Scientist: What surface does the binder cover on this target, a DUF4358 domain-containing protein from Bacillota?

Colleague: It lies along an exposed strand and spreads over the neighbouring loops and helices. Structures and changes in binding all come from computer prediction here, with nothing measured at the bench.

Scientist: The target sequence is MRQMKKPLAALLASALLLTGCTGGTSSEGSSTASGEESSTVSQAPLTDEDILAEVEPYLEDTVWQDPSAYASMDEFLSANLGLDSTQVAAVTIYMGAPNQNTSFFLMLTPTEEADPEVIREKLENKAEGMVNTAEMGYTQGYAGYKIIENVGRYFLVMQADATDFQELVQLLEGLED

The starting minibinder is MKKFRVNSEDGEFWLNYRLRKKGKVLEGRMFVVVKDGEVFYKDAEGLSEEDAEYILEAPFFLKFLSN

How do they meet?

Colleague: The binder's second strand pairs with target residues D61 to W64 through the backbones of R18 and R20. Its helix runs from target V63 and A97 toward N80 and M130.

Scientist: The first candidate has E to G at position 53, in that helix. What happens?

Colleague: It ranks level with the starting design, which remains the parent sequence. Neither residue keeps a steady hold on the target, so losing the charge presumably costs little.

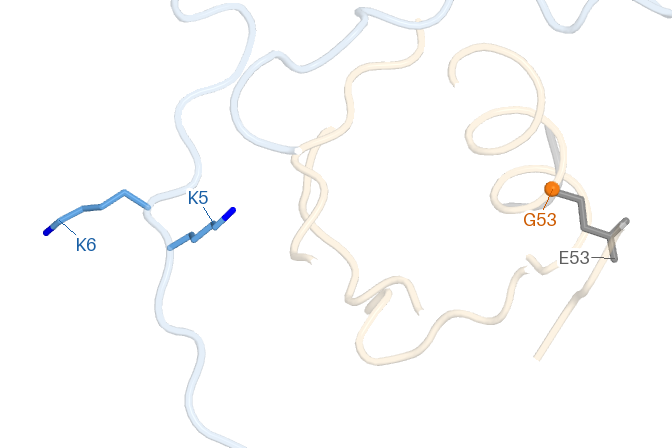
E to G at position 53 near target K5 and K6, with the old side chain gray, the new one orange and target residues blue. Each close-up shows one of several predicted models, with close polar atoms joined by dashes; the text goes by what most predictions agree on, which may be fewer bonds.

Scientist: What about P to F at position 59 with F to W at position 64?

Colleague: The pair is predicted to strengthen binding and becomes the parent sequence. The proline only grazed target Q65, whereas F59 rests against A69 and Y70. Binder W64 reaches target T133 and Y138, where phenylalanine had no lasting contact. Added nonpolar contact and a helix relieved of proline could both help, but the credit can't be divided.

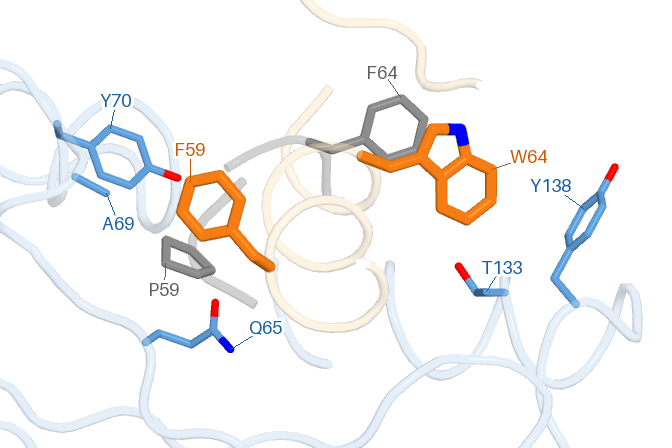
P to F at position 59 and F to W at position 64, with target Q65, A69, Y70, T133 and Y138.

Scientist: And L to G at position 15, in a binder loop?

Colleague: Computed binding drops sharply, so the leucine stays. It only brushed target D66 and A69, and glycine loses even that. The binder also shifts, parting L65 from target M130. Perhaps leucine helps shape the loop leading into the pairing strand.

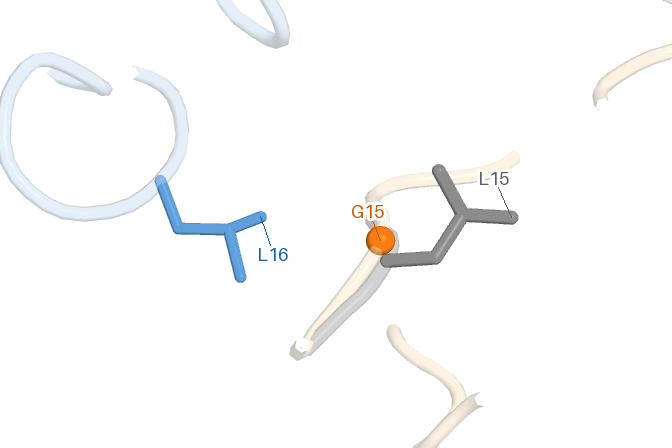
L to G at position 15 near target L16, with the old binder overlaid on the new pose.

Scientist: How do F to Y at position 59 and W to Y at position 64 fare?

Colleague: They score below the parent sequence and are dropped. Y59 keeps the contacts with target A69 and Y70, but Y64 loses T133 and Y138. That suggests the larger tryptophan ring is needed to reach them, though the extra hydroxyl at 59 could also matter.

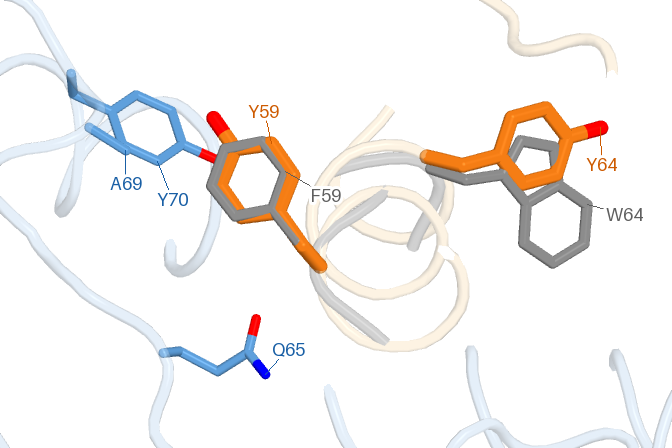
F to Y at position 59 and W to Y at position 64, overlaid on the new pose with target Q65, A69 and Y70.

Scientist: Suppose we take R to Y at position 18 and Y to I at position 54?

Colleague: Computed binding holds steady, and the parent sequence stands. Y18 preserves the backbone pairing with target W64 and lies against Y94 instead of hydrogen bonding to it. I54 touches only Q100, giving up tyrosine's backbone bonds to target D61 and A97 and its fit against V63. The contacts don't explain why that loss is tolerated.

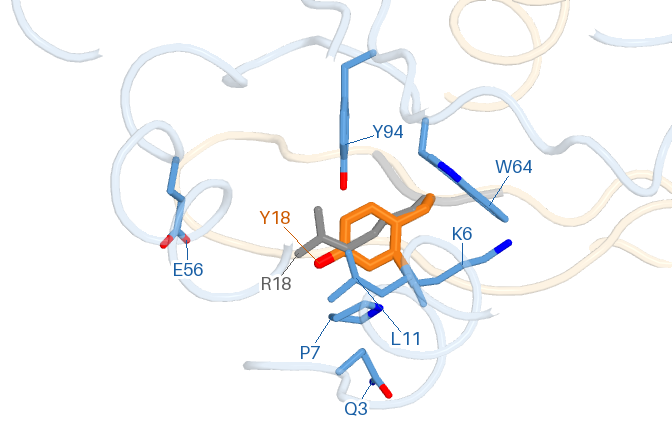
R to Y at position 18, with target residues including E56, W64 and Y94.

Scientist: What does R to Y at position 29 do?

Colleague: It ranks about the same and isn't kept. On the binder's third strand, arginine had no stable contact and tyrosine merely skims target L8, so this position seems peripheral.

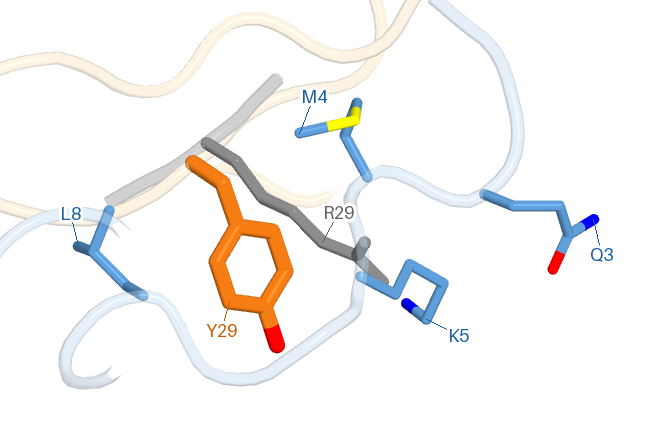
R to Y at position 29, near target Q3, M4, K5 and L8.

Scientist: And F to Y at position 13 with K to H at position 21?

Colleague: This candidate ranks lower and is set aside. H21 hydrogen bonds to target D61, which lysine only grazed, but Y13 loses phenylalanine's contact with A69. Bonds from binder N16 to target D66 and binder R18 to target Y94 also go, plausibly outweighing the gain.

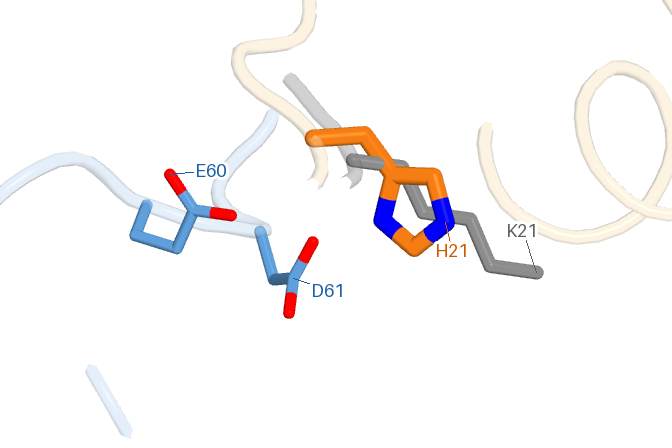
K to H at position 21, beside target E60 and D61.

Scientist: What if F to Y at position 13 comes with L to Y at position 15?

Colleague: That is predicted to weaken binding, so neither carries forward. Y15 improves on leucine's light touch, bonding to the backbone of target W64 and resting on A69. Yet Y13 hardly reaches A69, and the same N16 and R18 bonds disappear. A hydroxyl at 13 may suit that small nonpolar spot poorly, though it is never tested alone.

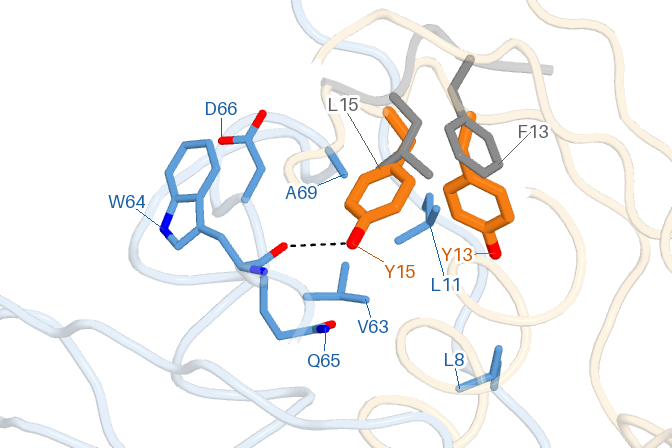
L to Y at position 15 and F to Y at position 13, with target V63 through D66 and A69.

Scientist: Back on the helix, how about L to Q at position 62 and K to R at position 63?

Colleague: The score is essentially unchanged, as is the parent sequence. Polar glutamine gives up leucine's seat against target Q65, N80 and M95. Arginine keeps lysine's contact with Y70 and adds a hydrogen bond to it, so the effects may cancel.

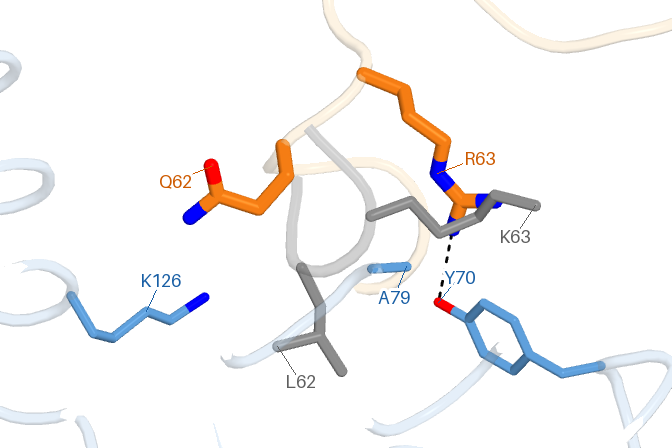
L to Q at position 62 and K to R at position 63, overlaid on the new pose with target Y70, A79 and K126.

Scientist: What comes of A to S at position 58?

Colleague: Computed binding goes up, making this the parent sequence. Alanine sat against target V63 and A97. Serine keeps the V63 contact and hydrogen bonds to Q65 and the backbone of M95 and G96. Its hydroxyl seems small enough to fit while satisfying polar groups that a methyl cannot.

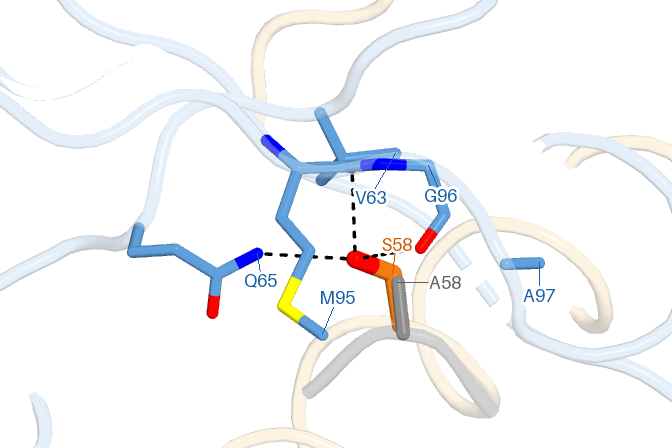
A to S at position 58, among target V63, Q65, M95, G96 and A97.

Scientist: And L to Y at position 19 with S to A at position 66?

Colleague: Together they score above the parent sequence and replace it. Leucine touched target D61, while the broader tyrosine covers V63 too. A66 stays against target A79 but loses serine's hydrogen bonds to A79 and N80. Better coverage of the strand is a plausible cause, as is alanine's preference for helices; neither is isolated.

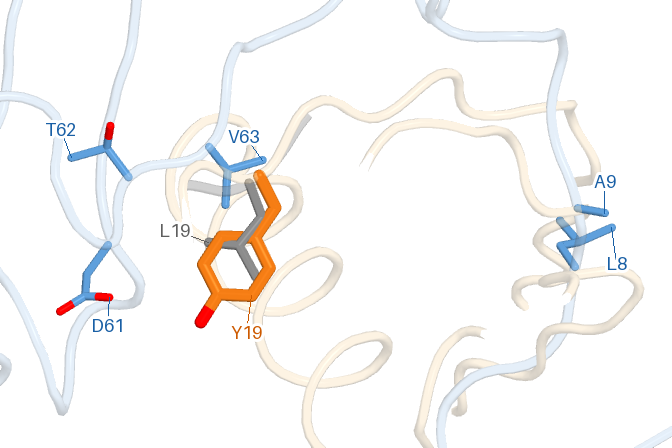
L to Y at position 19, with target residues including D61, T62 and V63.

Scientist: How does R to I at position 20 do with L to F at position 62?

Colleague: They tie with the parent sequence and aren't adopted. I20 loses the salt bridge to target E56 but retains the backbone pairing and contacts with L59 and Y94. F62 adds target F76 and I93 to leucine's partners. Extra nonpolar contact may offset the lost charge pair.

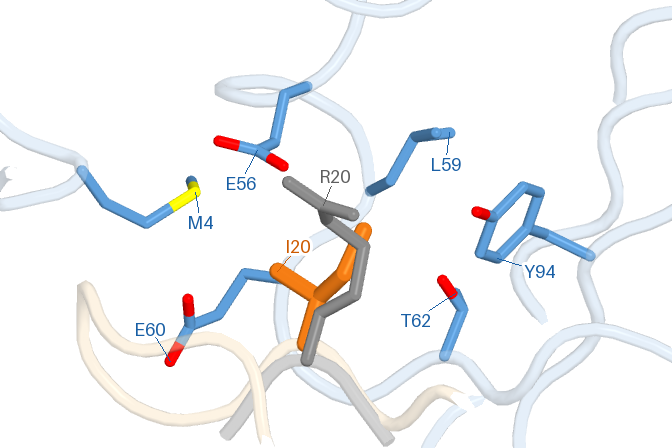
R to I at position 20, with target E56, L59, E60, T62 and Y94.

Scientist: What about E to P at position 9, again with L to F at position 62?

Colleague: It ranks far lower and is discarded. No reliable bound arrangement emerges, so new contacts can't be read. Binder E9 had no steady target partner, but since F62 was just tolerated, I suspect proline distorts the loop at 9.

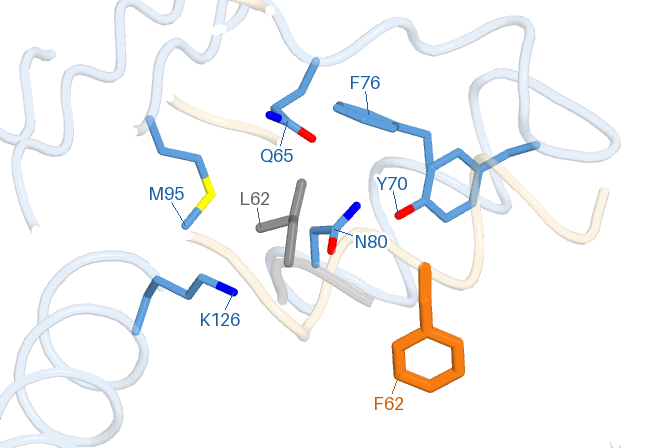
L to F at position 62, overlaid on the earlier pose with target Q65, F76, N80 and M95.

Scientist: And E to K at position 57 with L to F at position 62?

Colleague: Computed binding barely moves, leaving the parent sequence in place. Lysine meets target P98 and hydrogen bonds to Q100, both of which glutamate only skimmed. F62 now lies against G129, M130 and T133, away from leucine's site, apparently trading one patch for another.

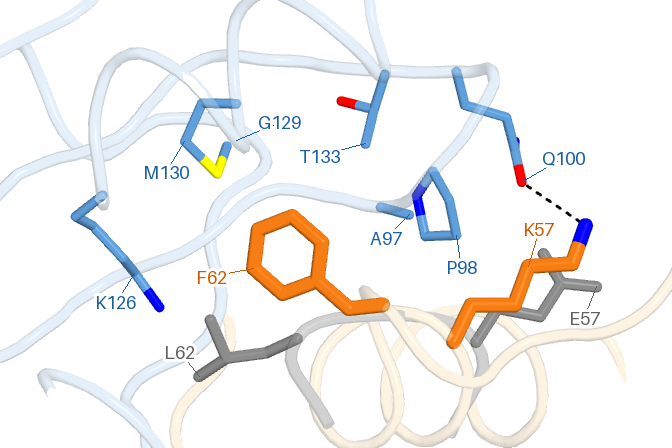
L to F at position 62 and E to K at position 57, overlaid on the new pose with target P98, Q100, G129, M130 and T133.

Scientist: What follows from R to K at position 20 and F to W at position 61?

Colleague: They rank alongside the parent sequence, which stays. Lysine preserves the strand pairing and the salt bridge to target E56, though it leaves Y94. Binder W61 keeps target P98, T133 and T139, exchanging M95 for Y138. Similar chemistry seems to do a similar job.

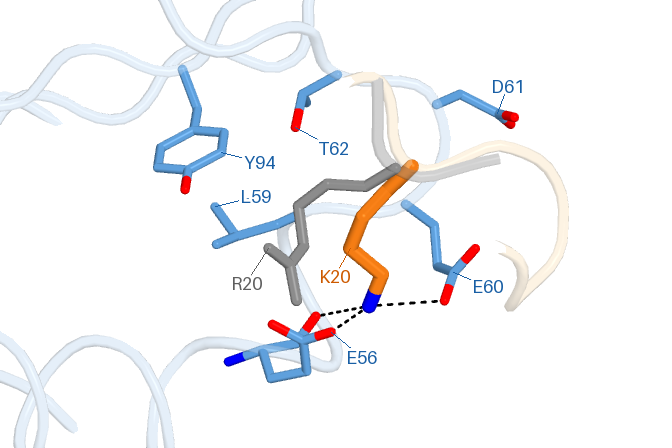
R to K at position 20, with target E56, L59, E60, D61, T62 and Y94.

Scientist: How about Y to W at position 17?

Colleague: Computed binding goes down, so tyrosine stays. Neither ring holds onto the target, and the binder resettles with its F4 against target M4, P7 and L8. The contacts don't explain the drop; tyrosine may support the binder's own fold.

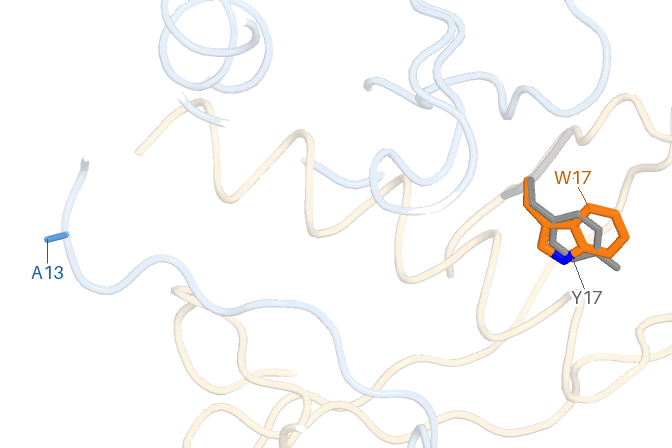
Y to W at position 17, near target A13.

Scientist: And L to K at position 15 with Y to D at position 17?

Colleague: They score far below the parent sequence and are left out. Lysine brushes target V63, W64 and D66 besides the A69 that leucine grazed, while D17, like tyrosine, has no steady partner. Charges here might unsettle the binder's loop and strand, but the blame can't be assigned to either.

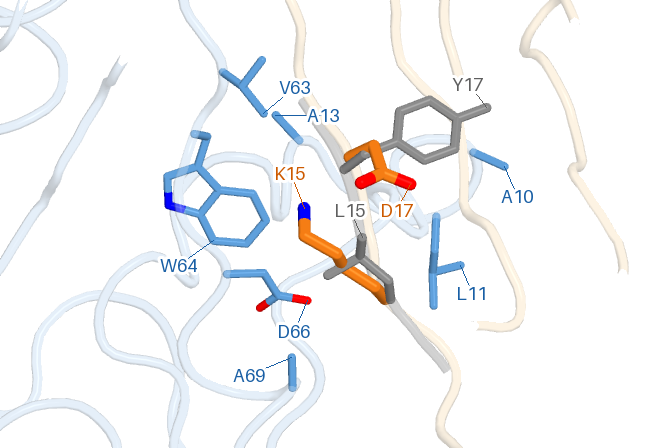
L to K at position 15 and Y to D at position 17, with target V63, W64, D66 and A69.

Scientist: Which design comes out best overall?

Colleague: The one carrying Y19, S58, F59, W64 and A66. It ranks far above the start, with a confidently predicted interface, and reads MKKFRVNSEDGEFWLNYRYRKKGKVLEGRMFVVVKDGEVFYKDAEGLSEEDAEYILESFFFLKWLAN

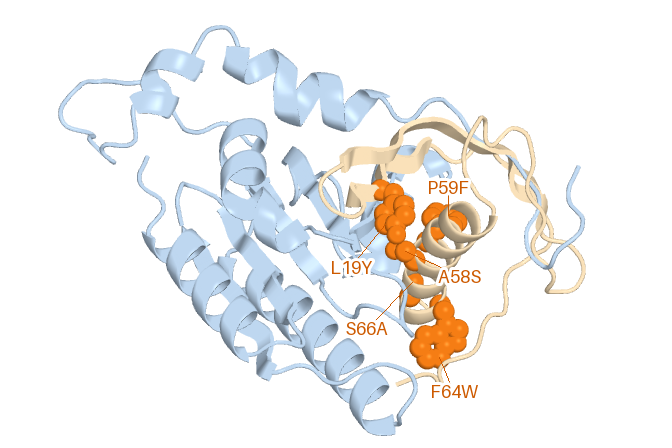
The final complex, with the target pale blue, the binder pale orange and side chains that differ from the start as orange spheres.

Scientist: So what does this target want from a binder?

Colleague: The predictions favor a strand pairing with target D61 to W64 through binder positions 18 and 20, where side chains have some freedom, and a tyrosine at 19 covering V63. On the helix, they favor a small hydroxyl at 58 to bond with target Q65, M95 and G96. Around it go aromatics: F59 by target A69, F61 by P98, and W64 by T133 and Y138, with nonpolar L65 against M130 and A66 against A79. Binder Y54 and L62 are well embedded, yet proved replaceable in paired mutations.

The predictions also favor keeping binder F13, L15 and Y17, despite their modest or absent contacts. Avoid glycine at 15 and tryptophan at 17 and, on the less certain evidence of paired mutations, proline at 9, tyrosine at 13 or 64, and charges at 15 and 17.